The target is the twitching motility protein PilT, or possibly one domain of it. The site is a largely hydrophobic helical surface bordered by a polar loop, and the binder is an 86-residue helical miniprotein. All structures and binding outcomes here are model predictions, not experimental findings.

Target sequence: MVQILAGEKGVGKTKRLIAMANEASKEAKGCVVFIDDDNSRMYDLHYSVRFVDTPKFIMESPQVFKGFVCGILSQNNDIEKVYIDGLNYIMEKINNSEFTEFICQLNDISKETETDFTMIISRKQEELPSEIHPYIIS

Starting binder: QLKLSPDAKEYEKLIAEYKNFSPAEKKEMRKNFFKFIKEKKEVRKELSKGETIEELKAKYPIFAKFLDSSDPNALVKFYQAIMELQ

Predicted complex (target, then binder):
Amino acid sequence: MVQILAGEKGVGKTKRLIAMANEASKEAKGCVVFIDDDNSRMYDLHYSVRFVDTPKFIMESPQVFKGFVCGILSQNNDIEKVYIDGLNYIMEKINNSEFTEFICQLNDISKETETDFTMIISRKQEELPSEIHPYIIS
Amino acid sequence: QLKLSPDAKEYEKLIAEYKNFSPAEKKEMRKNFFKFIKEKKEVRKELSKGETIEELKAKYPIFAKFLDSSDPNALVKFYQAIMELQ
């Protein structure tokens, strides 16, 4: 399953994503991963959540980021849920068609690997393509 | 610029080998990646009757190398190449 937290910066999406990851880590049978480019997020995460820091080159394109995610999934753990922040750098470089393709590809990975993805997209819902609106959660 | 790890150099060799695959072989590699991830989860959950991690490594030798890797950055170029043929 793919889920999107959409909205402008400063509306509390990061705090909500951290809360979701912490709650999932208490109930999950497998590993919960939190991906971010801001290491300070670790201090708010439950210790059982695996924090993964992203260097800048990972955020250069959707294809590079997708390769990074596949690398994480291939590690020696059962990864059940992935929570993603820090995508703004990618979002600044791609159009709506490329974004739709990225979300669709991530949804395919989600289905094929039985892994849930929840991500922050710092755009208002009405600014996003209609094709990805079913993934947006309020 | 980051200094390349020894694992990253080995993965560059795998990328070079992968570039010589036909489109059909590349498609099969992607399918085997998804099978590997799903079967790994079944082994970890003890749902795969009789299959062990060692048997999984023998079945998927390319992906088995990644089980012992702690650095997902080293794998980025390999998986980017695998997934770009959509």

Binder helix 5 lies along the target's Q63 to S74 stretch, while helix 2 reaches the target's N76 to D78 loop and the region around T113. Each mutant is built on the current lead, initially the starting binder, and compared with it.

## Mutant 1

I37->V shortens a helix 2 residue that rests on target L73, S74 and T113, and F63->Y adds a hydroxyl in helix 4, with no lasting target contact. Carrying both, the binder is predicted to bind worse than the current lead. No reliable pose emerges, and either edit could be responsible.

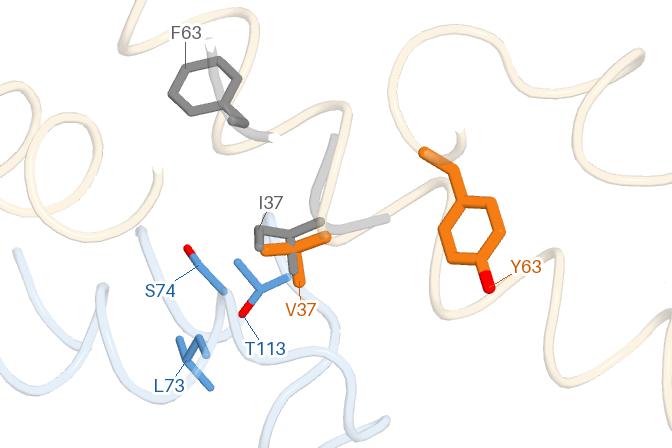
I37->V and F63->Y with target L73, S74 and T113, showing old side chains in gray, new ones in orange and target residues in blue. Throughout, dashed lines are the polar contacts of just the one model drawn; some don't hold up in repeat predictions, and the text doesn't count them.

## Mutant 2

I37->V is paired with E84->A, which removes a helix 5 glutamate lying against target Q63. Incorporating them is expected to reduce affinity sharply. The model cannot place the binder confidently, so contacts offer no explanation.

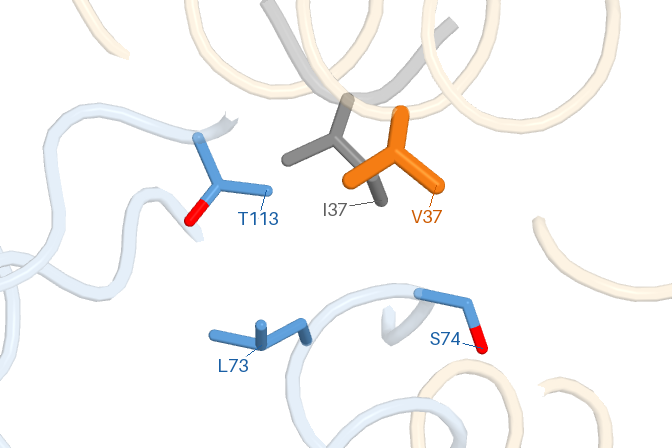
I37->V overlaid on the earlier pose, near target L73, S74 and T113.

## Mutant 3

K38->R replaces a lysine salt-bridged to target E114, R44->H an arginine hydrogen-bonded to target N76, and V76->A a valine touching target I58, V64 and F68. The prediction is a gain in affinity, and this becomes the current lead.

R38 pairs with target E112 and hydrogen-bonds to its backbone. H44 keeps the bond to target N76, adds one to the N77 backbone and lies against N76 through D78. A76 retains only target F68, and binder K41 gains a salt bridge to target D78. Richer polar contacts may outweigh the lost packing, though no edit can be credited alone.

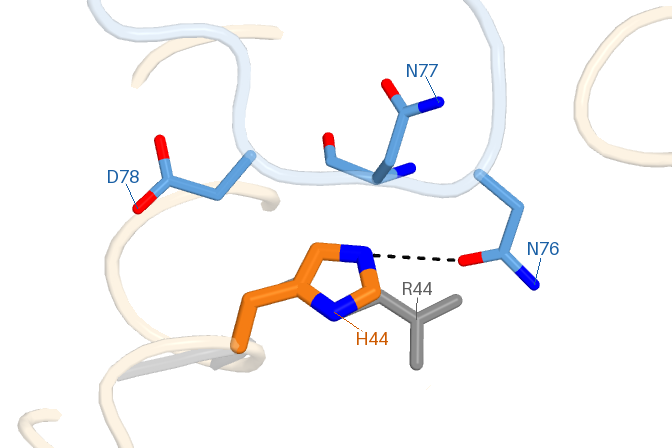
R44->H beside target N76, N77 and D78.

## Mutant 4

L75->S puts a small polar residue in helix 5, where leucine sits against target G71. Computationally, the binder compares favorably with the current lead and replaces it. S75 only grazes G71, while binder K45 gains contact with target D78 and binder K77 pairs with target E60. Less bulk may let the helix settle more comfortably.

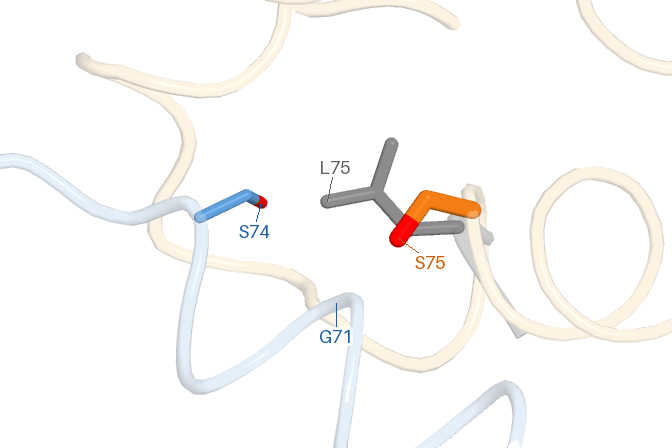
L75->S beside target G71 and S74.

## Mutant 5

S5->I changes a loop serine with no stable target contact, and I37->V trims the residue touching target L73, S74 and T113. Carrying these, the binder is predicted to bind worse than the current lead. I5 merely brushes target F57 and V37 keeps only T113. Binder N73 trades target F57 for I58, and the salt bridge to target E60 disappears. Together these losses may outweigh the new contacts.

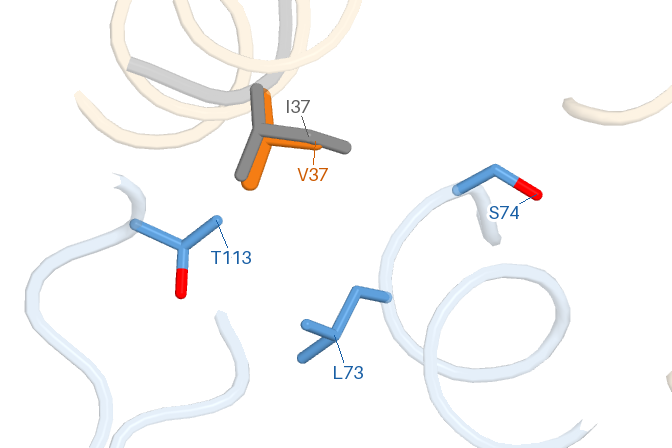
I37->V with target L73, S74 and T113.

## Mutant 6

F34->Y adds a hydroxyl to the ring against target I109, E112 and T113. H44->F replaces the histidine bonded to target N76 and N77, and S70->V a loop serine skimming target R50 and Q75. Incorporating all three is expected to cut affinity greatly. No dependable pose results. Phenylalanine cannot make the histidine's side-chain hydrogen bonds, which is one possible cause.

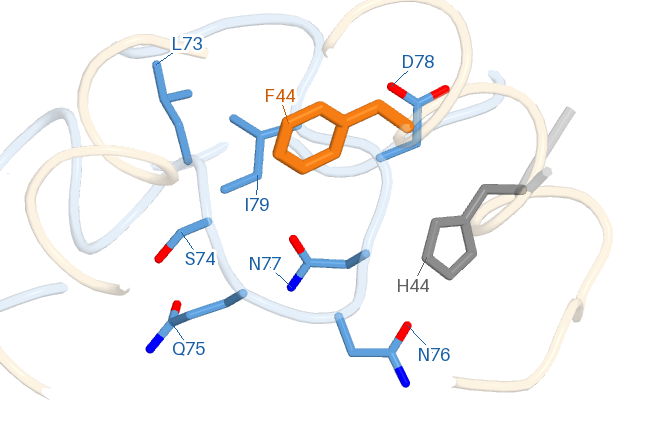
H44->F overlaid on the earlier pose, near target N76, N77 and D78.

## Mutant 7

K40->Q alters the helix 2 lysine that hydrogen-bonds to the backbone of target L73, Q75 and N77. The forecast is a large loss in affinity, with no confident placement. Those backbone groups lie where a target helix ends, and its exposed carbonyls probably suit a long, positive side chain better than a shorter, neutral amide.

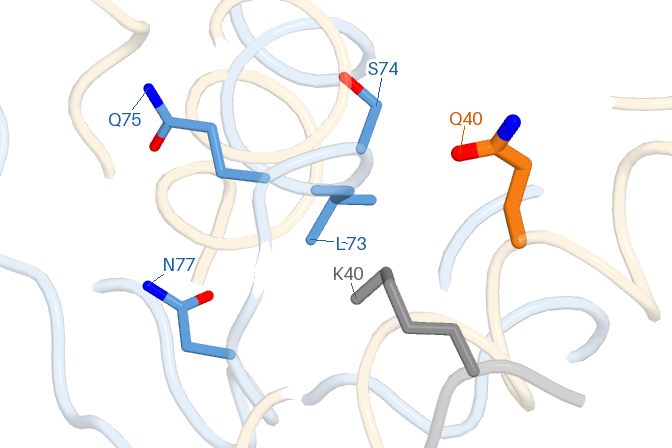
K40->Q overlaid on the earlier pose, near target L73, Q75 and N77.

## Mutant 8

P72->E and N73->K add charges at the start of helix 5, where proline touches target F68, G71 and I72, and asparagine touches target P55 and F57. Computationally, the binder compares very unfavorably with the current lead. Its pose is uncertain, perhaps because this nonpolar patch accommodates charge poorly.

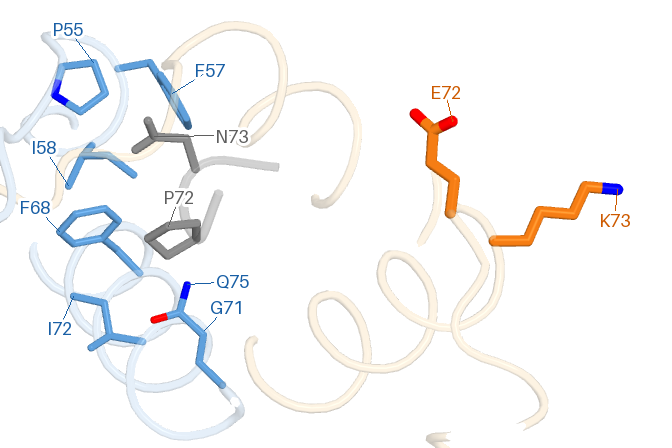
P72->E and N73->K overlaid on the earlier pose, near target P55, F57, F68 and I72.

## Mutant 9

N32->D changes a helix 2 residue without a persistent target contact, and K40->Q again removes the lysine bonded to the target backbone. Carrying both, the binder is predicted to bind far worse than the current lead. It has no reliable pose, and the glutamine alone could account for that.

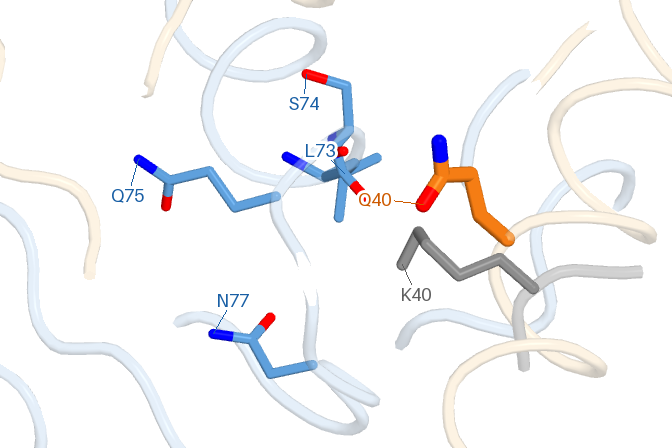
K40->Q overlaid on the earlier pose, with target L73, S74, Q75 and N77.

## Mutant 10

N73->A trims the asparagine lying on target P55 and F57. Incorporating it is expected to reduce affinity steeply. A73 holds no contact and the binder shifts. Its L2, L4 and A8 reach target R50, V52 and F57, while its F34, K40 and K41 lose packing on target I109, S74 and D78, respectively. The asparagine seems to help set the binder's orientation.

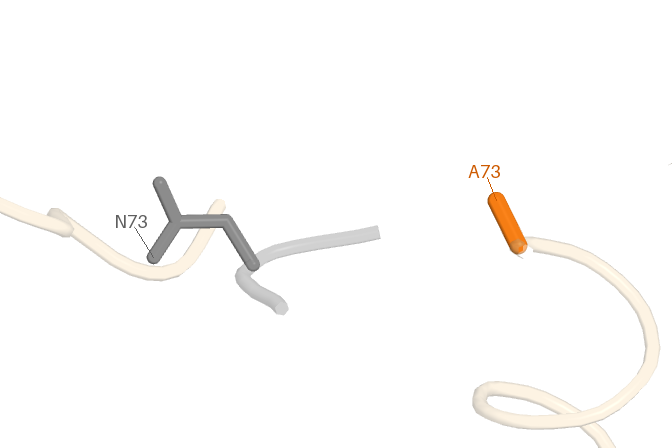
N73->A with the old binder overlaid on the new pose and no target residue close enough to draw.

## Mutant 11

R38->G removes the arginine paired with target E112. Y79->V replaces a helix 5 tyrosine that covers target G67, C70 and G71 and hydrogen-bonds to S74. The model points to a large loss in affinity and finds no convincing pose. Valine probably cannot fill the space over the target's glycines, and glycine may also loosen helix 2.

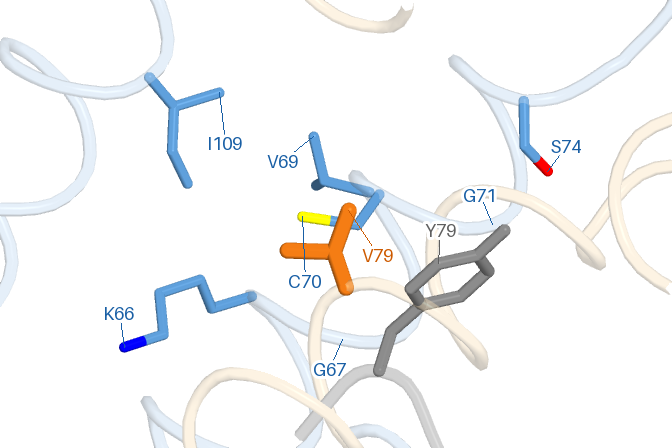
Y79->V overlaid on the earlier pose, near target G67, C70, G71 and S74.

## Mutant 12

F33->V shrinks the helix 2 residue resting on target C70. Computationally, the binder fares much worse than the current lead. With no trustworthy pose, a likely reading is that valine lacks the ring's reach and also suits a helix less well.

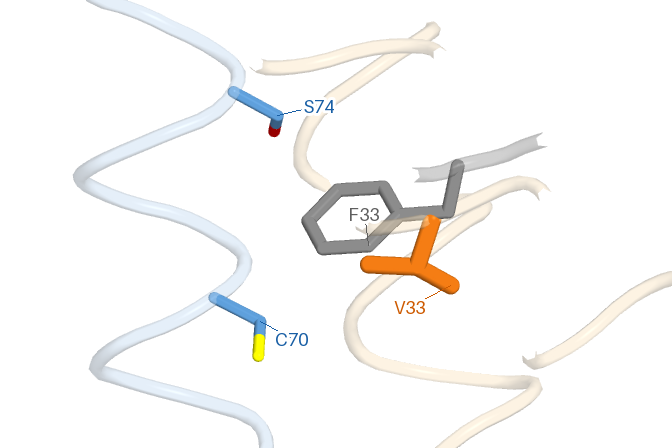
F33->V near target C70 and S74.

## Mutant 13

I53->P changes a helix 3 residue that only brushes target N76. Carrying it, the binder is predicted to bind far worse than the current lead. No pose is well supported. Since so little contact is at stake, proline may be distorting the binder's own helix.

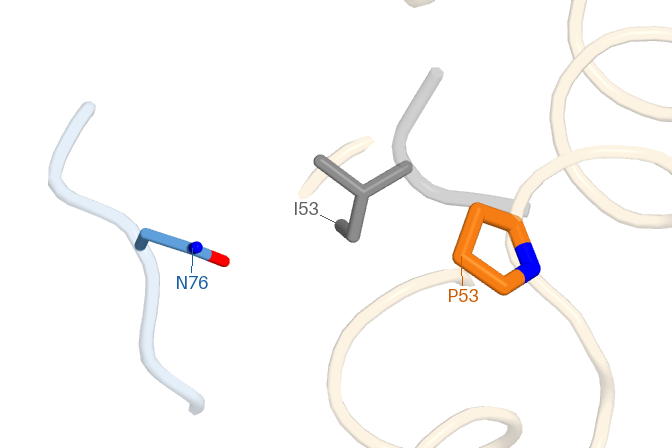
I53->P overlaid on the earlier pose, near target N76.

## Mutant 14

R38->Y swaps out the arginine that engages both the side chain and backbone of target E112. Incorporating it is expected to lower affinity greatly. The placement is unreliable, but tyrosine cannot form a salt bridge, suggesting that this acidic edge needs a positive partner.

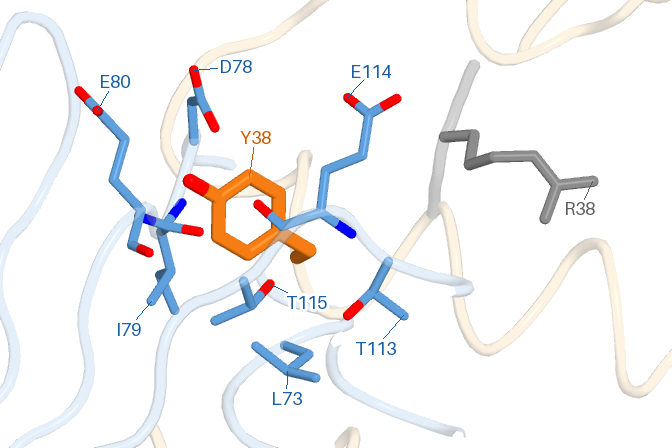
R38->Y overlaid on the earlier pose, near target E80, T113 and E114.

## Mutant 15

F33->L replaces the ring on target C70, L67->F a loop leucine against target N76, and N73->R the asparagine on target P55 and F57. The prediction is a large loss in affinity, without a credible pose. Positions 33 and 73 have each proved sensitive alone, so several causes are plausible.

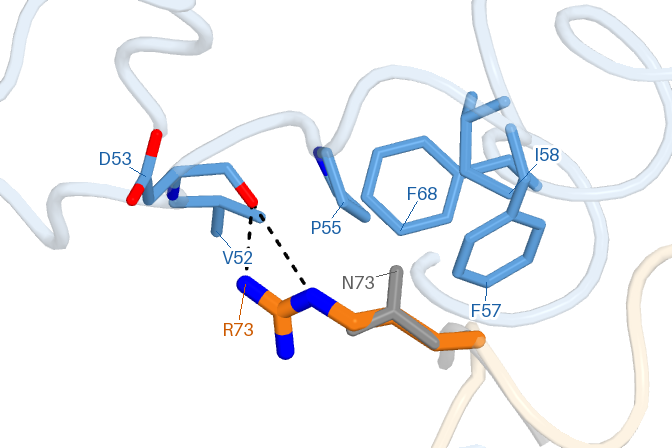
N73->R near target P55, F57, I58 and F68.

## Mutant 16

I37->V shortens the residue on target L73, S74 and T113, and E42->R reverses a helix 2 charge that has no regular target contact. Computationally, the binder compares favorably with the current lead and takes its place.

V37 touches only target T113, and R42 makes no lasting contact. Binder K41 now lies against target T113 and E114 but loses hydrogen bonds to T113 and T115, while binder K45 gains a salt bridge to target D78. Extra positive charge may suit this acidic region. Valine also appears in poorer mutants, so its own contribution is unclear.

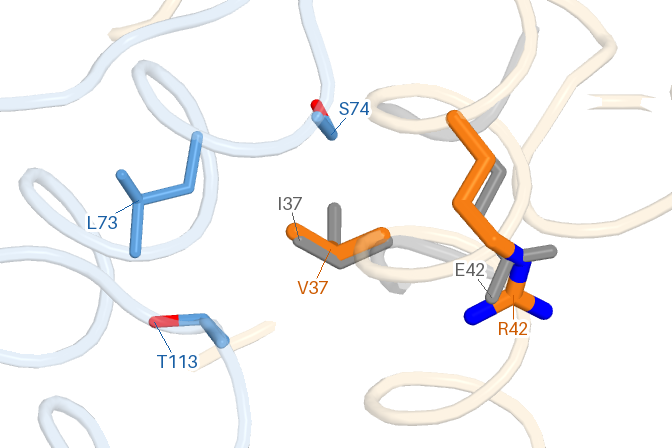
I37->V and E42->R with target L73, S74 and T113.

## Mutant 17

F33->R and L67->K introduce charges at residues touching target C70 and target Q75 and N76, respectively. A76->G removes the methyl group against target F68. Carrying all three, the binder is predicted to bind much worse than the current lead. No firm pose emerges, and lost hydrophobic packing or a looser helix 5 could be the cause.

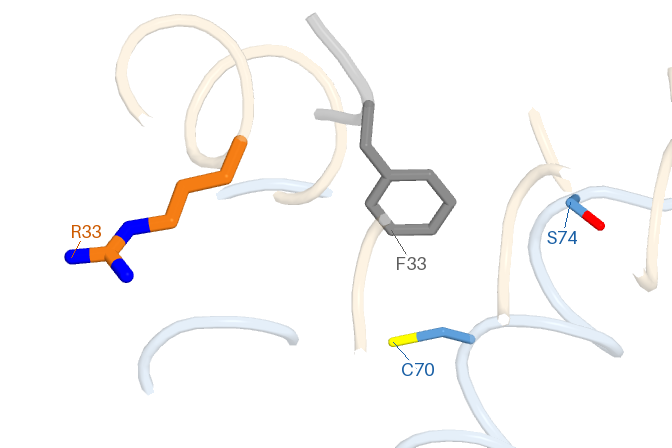
F33->R overlaid on the earlier pose, near target C70 and S74.

## Mutant 18

E84->A, now alone, removes a glutamate that only grazes target Q63 in the current lead. Incorporating it is expected to reduce affinity sharply. A84 makes no steady contact, and elsewhere binder K45 loses target D78 and binder D68 loses its hydrogen bond to target N76. The local contacts do not explain so large an effect.

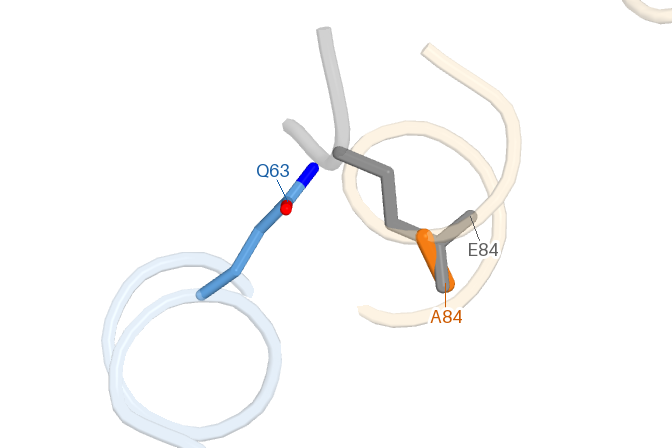
E84->A near target Q63, with the old binder overlaid on the new pose.

## Mutant 19

F36->Y adds a hydroxyl to the ring on target S74, D68->Q changes a loop aspartate bonded to target N76, and P72->A replaces the proline on target F68, G71 and I72. The model indicates a large loss in affinity and gives no secure pose. Losing proline's packing and rigidity may contribute, though the edits cannot be separated.

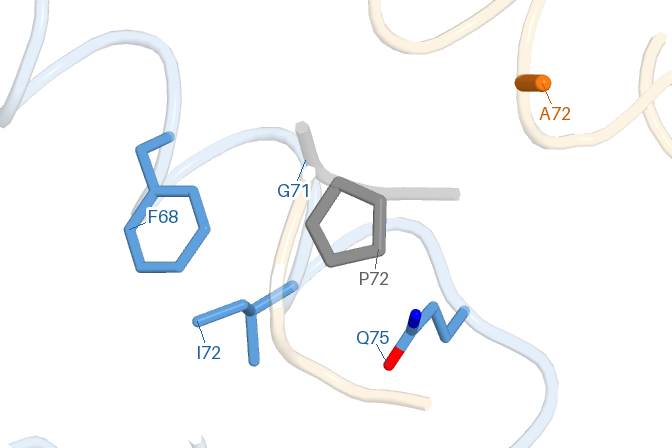
P72->A overlaid on the earlier pose, near target F68, G71 and I72.

## What the predictions favor

The best design is mutant 16, which carries I37->V, K38->R, E42->R, R44->H, L75->S and V76->A and is predicted to bind far better than the starting binder.

Final binder: QLKLSPDAKEYEKLIAEYKNFSPAEKKEMRKNFFKFVREKKRVHKELSKGETIEELKAKYPIFAKFLDSSDPNASAKFYQAIMELQ

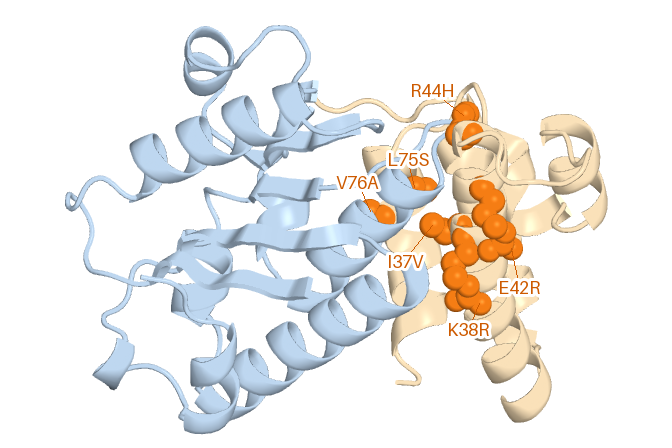
The final complex, with the target pale blue, the binder pale orange and side chains that differ from the start as orange spheres.

On the target's helical surface, the predictions favor large hydrophobic or aromatic side chains: binder F33, Y79 and M83 around target C70, binder F34 on target I109, and binder F36 on target S74. Near target F68 and P55, compact binder residues fit, namely P72, N73 and A76. Binder position 75 does better with serine than leucine.

Along the polar edge, they favor positive charges and hydrogen-bond donors: binder K40 for the backbone at the target's helix end, binder R38 for target E112, binder K41 and K45 for target D78, and binder H44 for target N76 and N77.

The single edits argue against neutral replacements for binder K40 or R38, shrinking F33 or N73, placing proline in helix 3, and removing E84. Charges at binder positions 72 and 73 also look unfavorable, although that evidence comes only from combined edits.